# Substitutions in a nanobody against an Impact N-terminal domain-containing protein

Target, from Bacteroidota: MENYLTLAGSAEGGYTDRGSRFLAYLYPVWDEAEALVQVEARRREHHAARHVCWGVVLQADGSFTRGSDDGEPSGTAARPIVGALRSAGLTRVVGIVVRYFGGIKLGVPGLIAAYRGAVQDALARAELARREVENLLEIQFAYAAQPRVMQAVKAAGARVLREEWGEAGRLEVACGVGAVSLLSNTLCGLGVQVLDLGEWKG

Starting nanobody (binder), numbered sequentially: QVQLVESGGGLVQAGGSLRLSCAASGSITDFFKMGWYRQAPGKQRDFLAVILNTGYAVYADSVKGRFTISRDNAKNTAYLQMNSLKVEDTAVYYCAALSVGEKIRRYWGQGTQVTVSS

Predicted structure:
Amino acid sequence: MENYLTLAGSAEGGYTDRGSRFLAYLYPVWDEAEALVQVEARRREHHAARHVCWGVVLQADGSFTRGSDDGEPSGTAARPIVGALRSAGLTRVVGIVVRYFGGIKLGVPGLIAAYRGAVQDALARAELARREVENLLEIQFAYAAQPRVMQAVKAAGARVLREEWGEAGRLEVACGVGAVSLLSNTLCGLGVQVLDLGEWKG
Amino acid sequence: QVQLVESGGGLVQAGGSLRLSCAASGSITDFFKMGWYRQAPGKQRDFLAVILNTGYAVYADSVKGRFTISRDNAKNTAYLQMNSLKVEDTAVYYCAALSVGEKIRRYWGQGTQVTVSS
Repeated sequence: MENYLTLAGSAEGGYTDRGSRFLAYLYPVWDEAEALVQVEARRREHHAARHVCWGVVLQADGSFTRGSDDGEPSGTAARPIVGALRSAGLTRVVGIVVRYFGGIKLGVPGLIAAYRGAVQDALARAELARREVENLLEIQFAYAAQPRVMQAVKAAGARVLREEWGEAGRLEVACGVGAVSLLSNTLCGLGVQVLDLGEWKG
Repeated sequence: QVQLVESGGGLVQAGGSLRLSCAASGSITDFFKMGWYRQAPGKQRDFLAVILNTGYAVYADSVKGRFTISRDNAKNTAYLQMNSLKVEDTAVYYCAALSVGEKIRRYWGQGTQVTVSS
């Protein structure tokens, strides 16, 4: 997975059925910790609401999901929220849906439709972004190797994030995941130390 | 390369109906959403309706209940069924689509004229 689709910024939406109101809040998030920050903020904002349900899709390929029904019947809130996000092809997004009860029971099918619909309403209003999957590489080299290191970095399309100059040169670069092996092999062939620090958040 | 082509516009009496189509020509691409806008002379372009690739639709209040948006994902085509037309619906109608392929791009059609006579 060399890139993924996500939100460019937050989005909001709503859904109403038989007096019940479902308020959707979508946020781009890097990890579960960021998602939970947003969930807690919405819980404080809507302190009178009994249900603050949520679902998150994570990893570049969208393979990790988590969520909470927050007192709704099992499977009626988090799963539809995650489902709407995945059906739209998004990852690294949390969907939060706050419910205010309207006096008329909706039943399980009605709840599923409402949680899905609230998220879909927010998605209709959303701005999207496509993000590249990049790894952060640390490169240490003798000054004599600098021209060839810089040439290899440029040839791989990698971006220099930080330069440090001491007894030797040190670079931190963001490198597209598809180019990491080639760049690393090229640098290894030059006798240059390369450390892959994992996915770069950006 | 994607082009949006609107069709179905024309002259209609108040109370009548028209169905607009917006077909995407060029390579097949997944549109995250397709929508309809209109612009009357001397006014800003107004949002009318948008439909997601999931089939979920959102409408402006001014047309809710009278206009219905739909799409055929296999044909990359969106439709706007317009019923109970009023003289104030007279405008150039534009299709828009948001592609989420290699780059996120918004495309606009060139517009089709709808004229509603009293």

All structures and binding effects described here are computed, not measured.

## K103E+I104V

In the binder's CDR3, K103 has no lasting target contact, while I104 rests against target L5, L128, A129 and R130. K103E+I104V is predicted to be favorable for binding and becomes the template. E103 also stays free, V104 retains only L128 and A129, and binder T54 leaves target S87. These contacts do not explain the gain.

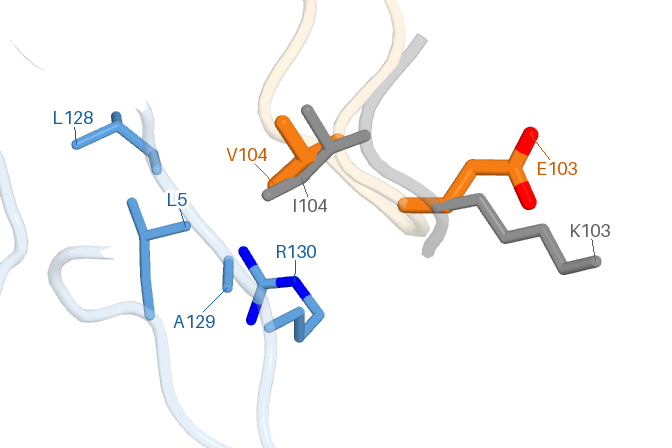
K103E+I104V near target L5, L128, A129 and R130, with old side chains gray, new ones orange and target residues blue. The close-ups each come from a single predicted structure, whose polar contacts are dashed; the text counts only contacts that most of the models share.

## L52W+Y56L+V100D

In CDR2, L52 lies against target Q120, L123 and A124, while Y56 contacts G117, Q120 and D121, hydrogen-bonding to the last. V100 in CDR3 touches target L5 and makes a backbone hydrogen bond to R130. There is reason to expect that L52W+Y56L+V100D makes binding much weaker. The mutant has no reliable modelled placement. Crowding at 52, a lost hydroxyl at 56 and charge beside L5 could each contribute.

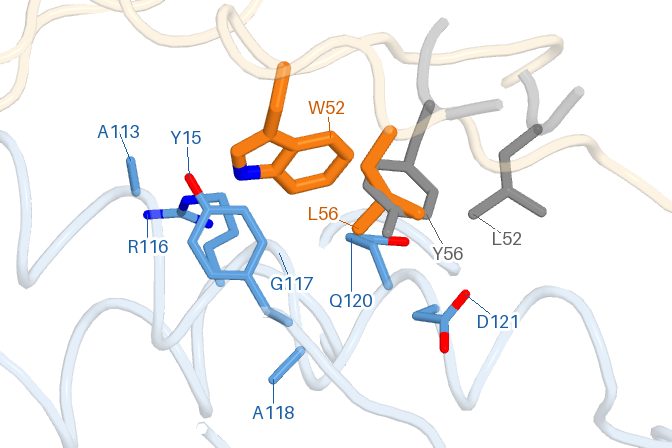
L52W and Y56L near target R116, G117, Q120 and D121.

## L52R+Y56R

Binder L52 and Y56 together cover the target helix from G117 to A124. L52R+Y56R makes predicted binding much weaker, leaving the docking uncertain. Although arginine could pair with target D121, long charged chains probably replace the leucine and the aromatic ring poorly.

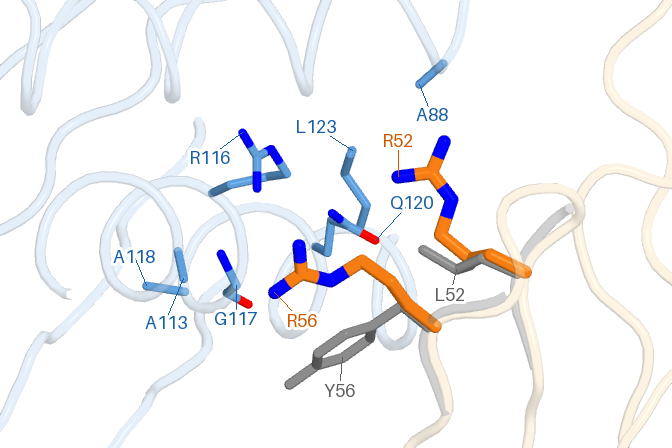
L52R+Y56R, laid onto the template's pose, near target R116, G117, Q120 and L123.

## F32N+L52T

F32 in CDR1 contacts target A88 and L128, and L52 contacts Q120, L123 and A124. Variant F32N+L52T behaves in the model as a severely compromised binder, without a well-defined complex. Both replacements are smaller and more polar, which likely removes useful hydrophobic burial.

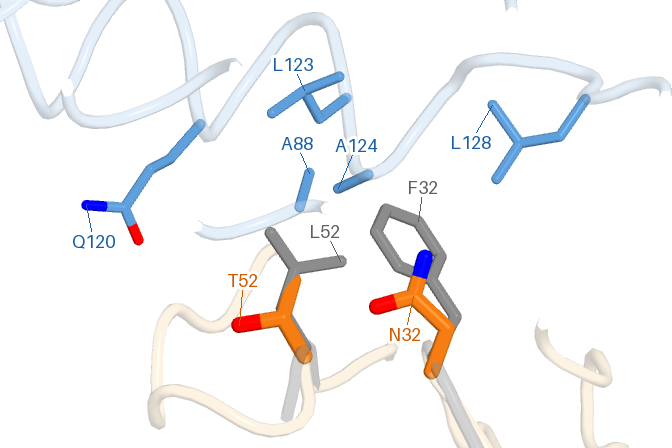
F32N+L52T, laid onto the template's pose, near target A88, L123, A124 and L128.

## L52I+S99D+G101T

L52 sits against target Q120, L123 and A124. In CDR3, S99 has no persistent partner and G101 makes a backbone hydrogen bond to target R130. L52I+S99D+G101T is computed to be favorable for binding and becomes the template.

I52 keeps leucine's partners, D99 stays free and T101 only grazes R130. Binder N53 gains a hydrogen bond to the backbone of target A88, T54 regains S87, and F32 leaves A88. CDR2 may be better seated, though this mutant cannot apportion the credit.

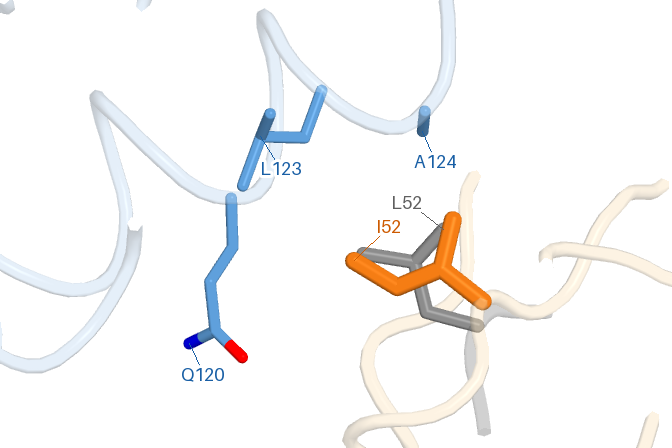
L52I beside target Q120, L123 and A124.

## K33Y

K33 in CDR1 hydrogen-bonds to the backbone of target A124 and A126. There is reason to expect that K33Y makes binding much weaker. No dependable pose emerges. Lysine's flexible, positive side chain suits the carbonyls exposed at a helix end, and a rigid tyrosine probably cannot serve them in the same way.

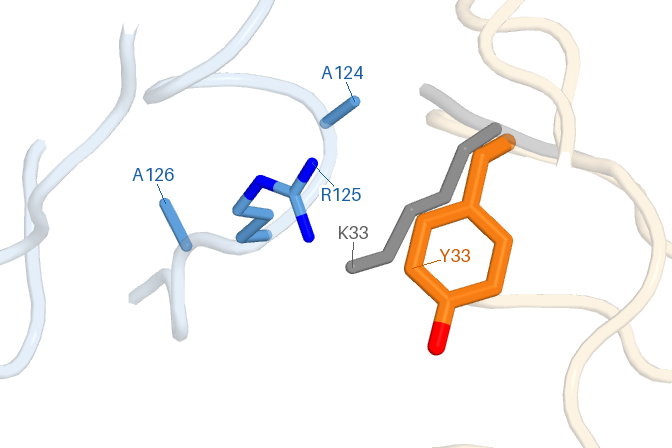
K33Y beside target A124, R125 and A126.

## I52T+V104L

I52 contacts target Q120, L123 and A124, and V104 contacts L128 and A129. I52T+V104L makes modelled binding much weaker. L104 additionally reaches L5 and R130, but T52 keeps only A124. Binder N53 and T54 lose their hydrogen bonds to target A88 and Q120, respectively. Loosening of CDR2 around the small, polar threonine is a plausible cause, although neither substitution is tested alone.

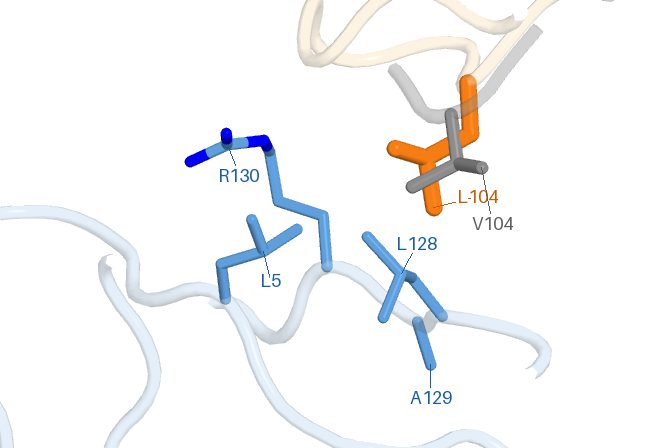
V104L beside target L5, L128, A129 and R130.

## I52L

I52 meets the target helix at Q120, L123 and A124. The revertant I52L behaves as a compromised binder in the prediction. Leucine touches the same residues, while binder F32 regains target A88 and V104 regains R130, but the hydrogen bond from N53 to A88 disappears. This single substitution suggests that isoleucine's branching near the backbone helps position its neighbor N53.

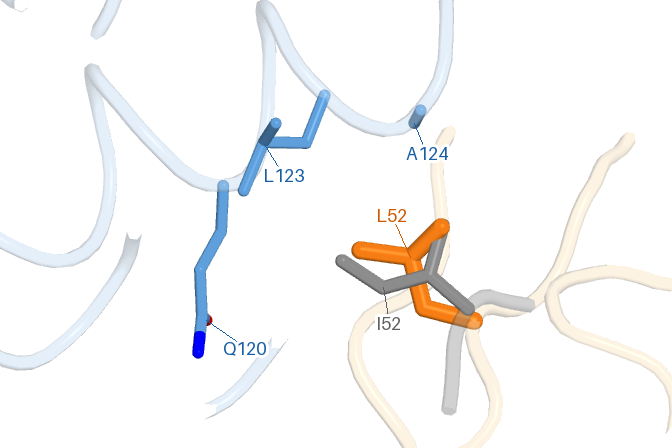
I52L beside target Q120, L123 and A124.

## F32Q+Y56R+V58Y

F32 now lies against target L123 and L128, and Y56 contacts Q120 and hydrogen-bonds to D121. V58, also in CDR2, skims D121, A124 and R125. F32Q+Y56R+V58Y is predicted to be highly unfavorable for binding, and the binder's position becomes uncertain. Losing the aromatic rings at 32 and 56, or adding bulk at 58, may be responsible.

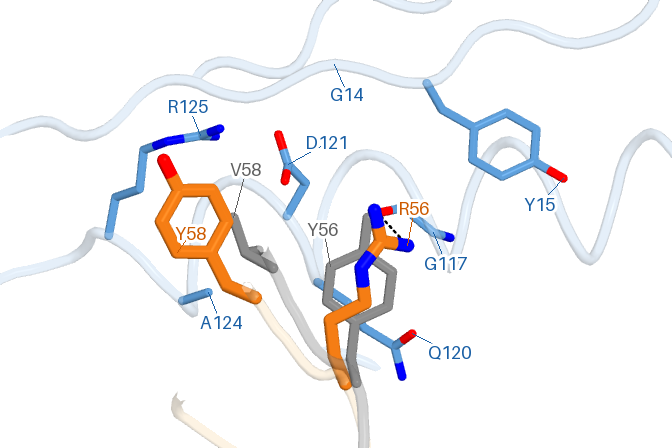
Y56R and V58Y near target Q120, D121, A124 and R125.

## F32W+Y56N+L98G

F32 and the CDR3 residue L98 share target L128, with F32 also touching L123, while Y56 engages Q120 and D121. There is reason to expect that F32W+Y56N+L98G makes binding much weaker. The model finds no convincing complex. Glycine removes a side chain from L128, tryptophan may crowd that site, and asparagine may be too short to replace tyrosine.

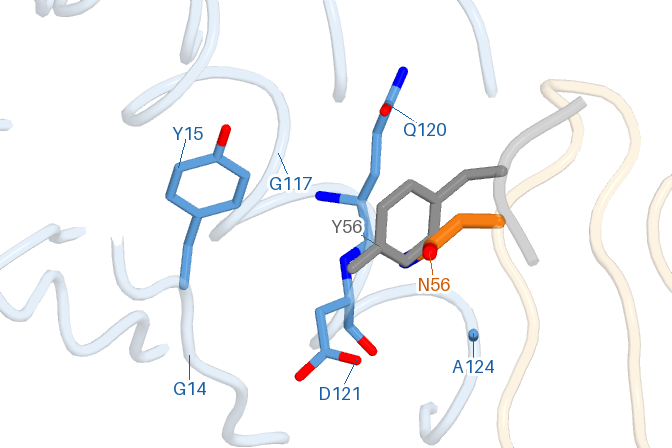
Y56N near target G117, Q120, D121 and A124.

## I52L+V104Y

I52 rests on target Q120, L123 and A124, and V104 on the strand residues L128 and A129. I52L+V104Y makes computed binding much weaker, with no trustworthy pose. Because I52L alone is less damaging on the same template, tyrosine at 104 probably adds to the loss, perhaps through its bulk.

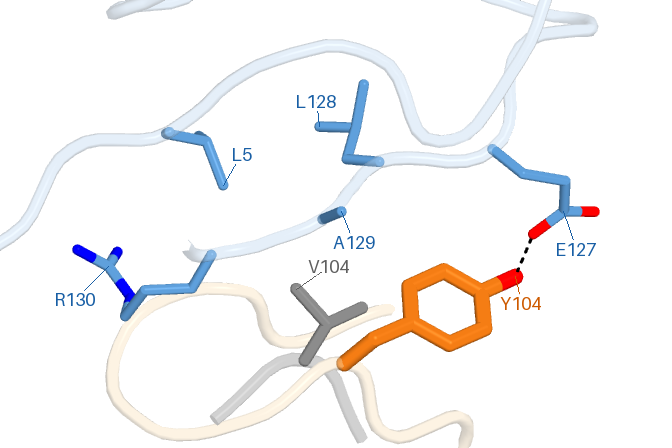
V104Y near target L5, L128, A129 and R130.

## V58T

V58 makes only glancing contact with target D121, A124 and R125. Variant V58T behaves in the model as an improved binder and becomes the template. T58 remains peripheral, while binder Y56 gains contact with A124. Threonine keeps valine's shape but adds a hydroxyl, which may better suit an edge lined by charged residues.

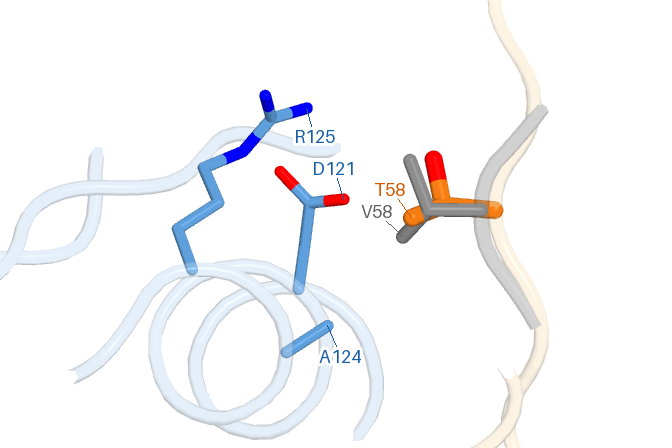
V58T beside target D121, A124 and R125.

## K33S+Y56F

K33 bonds to the backbone of target A124 and A126, while Y56 contacts Q120, D121 and A124 and hydrogen-bonds to D121. K33S+Y56F is predicted to be unfavorable for binding.

S33 has no stable contact, and F56 lies against G117, Q120 and D121 without a hydrogen bond. Binder T58 now bonds to D121 and F32 regains A88, but I52 loses Q120 and L123. The gains apparently fail to offset the lost bonds and looser packing.

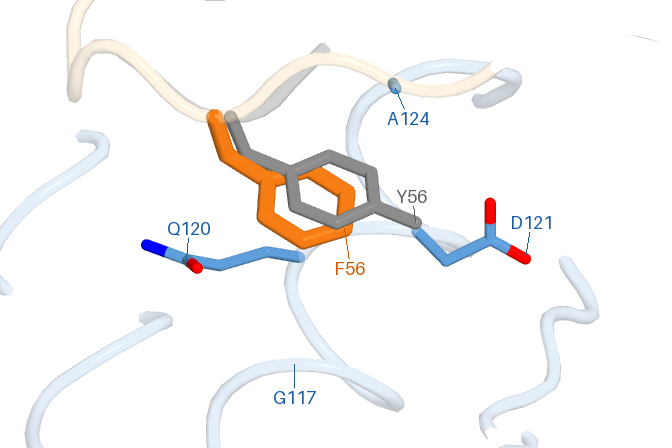
Y56F beside target G117, Q120, D121 and A124.

## N53K+Y56Q+R106D

N53 touches target A88 and bonds to its backbone, Y56 engages Q120, D121 and A124, and R106 in CDR3 brushes E127. There is reason to expect that N53K+Y56Q+R106D makes binding much weaker. The docking is unresolved. The mutant alters hydrogen-bonding residues in CDR2 and may bring a negative charge near E127, any of which could hurt.

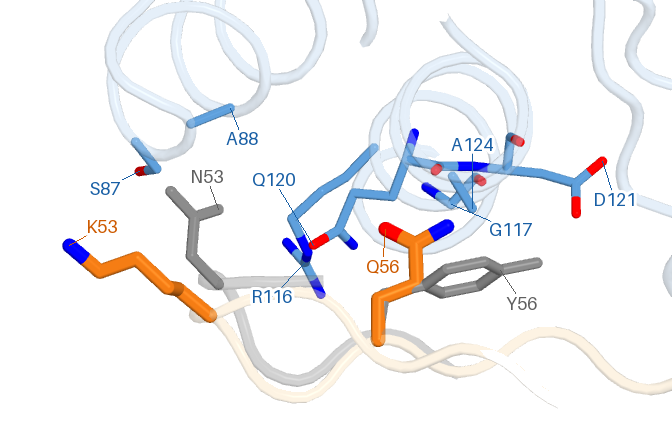
N53K and Y56Q, laid onto the template's pose, near target A88, Q120, D121 and A124.

## V104D

V104 lies against target L128 and A129. V104D makes predicted binding much weaker. D104 holds no lasting contact, binder L98 leaves L128, and E102 loses its backbone hydrogen bond to target R130. I52 also loses Q120, although K33 gains packing against A124. A carboxylate is costly to bury against nonpolar residues, which probably draws CDR3 away from the strand.

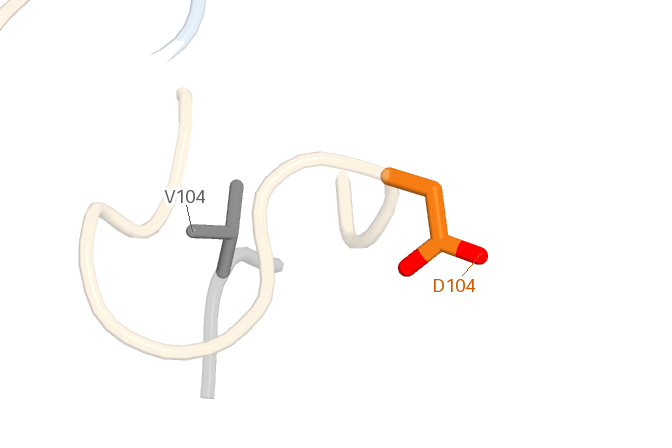
V104D, with the template laid onto the new pose and no target residue close enough to draw.

## Final design and target preferences

The best design carries L52I+V58T+S99D+G101T+K103E+I104V. It has a confidently modelled interface and is predicted to bind much better than the starting nanobody.

Final sequence: QVQLVESGGGLVQAGGSLRLSCAASGSITDFFKMGWYRQAPGKQRDFLAVIINTGYATYADSVKGRFTISRDNAKNTAYLQMNSLKVEDTAVYYCAALDVTEEVRRYWGQGTQVTVSS

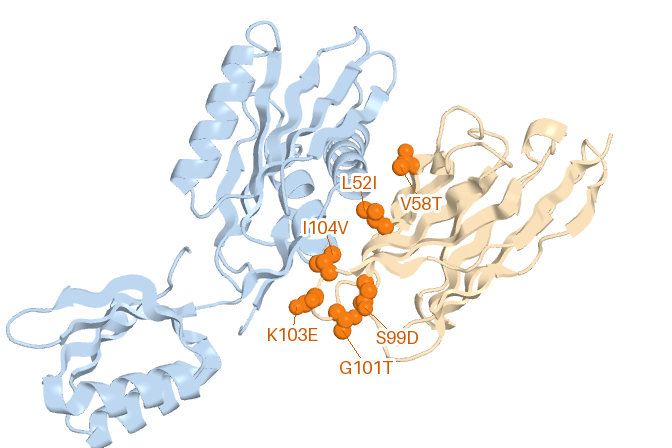
The final complex, with the target pale blue, the binder pale orange and side chains that differ from the start as orange spheres.

Against the target helix at Q120 to A124, the predictions favor isoleucine over leucine at binder position 52, and threonine over valine at the edge position 58. They favor keeping K33 for the backbone of target A124 and A126, and Y56 for packing and a hydrogen bond to D121. Binder N53 and T54 add hydrogen bonds to target A88 and Q120.

Along the target strand from L128 to R130, the predictions favor nonpolar side chains: binder F32, L98 and a compact V104 around L128, and V100 beside L5. V100 and E102 make backbone hydrogen bonds to R130. The support for F32, N53, Y56, L98 and V100 comes from contacts and combined substitutions, so their individual weights are uncertain.

The predictions argue against tyrosine at 33, aspartate at 104 and probably tyrosine at 104. They also disfavor every tested combination that puts a bulky, charged or polar residue at 52 or replaces Y56.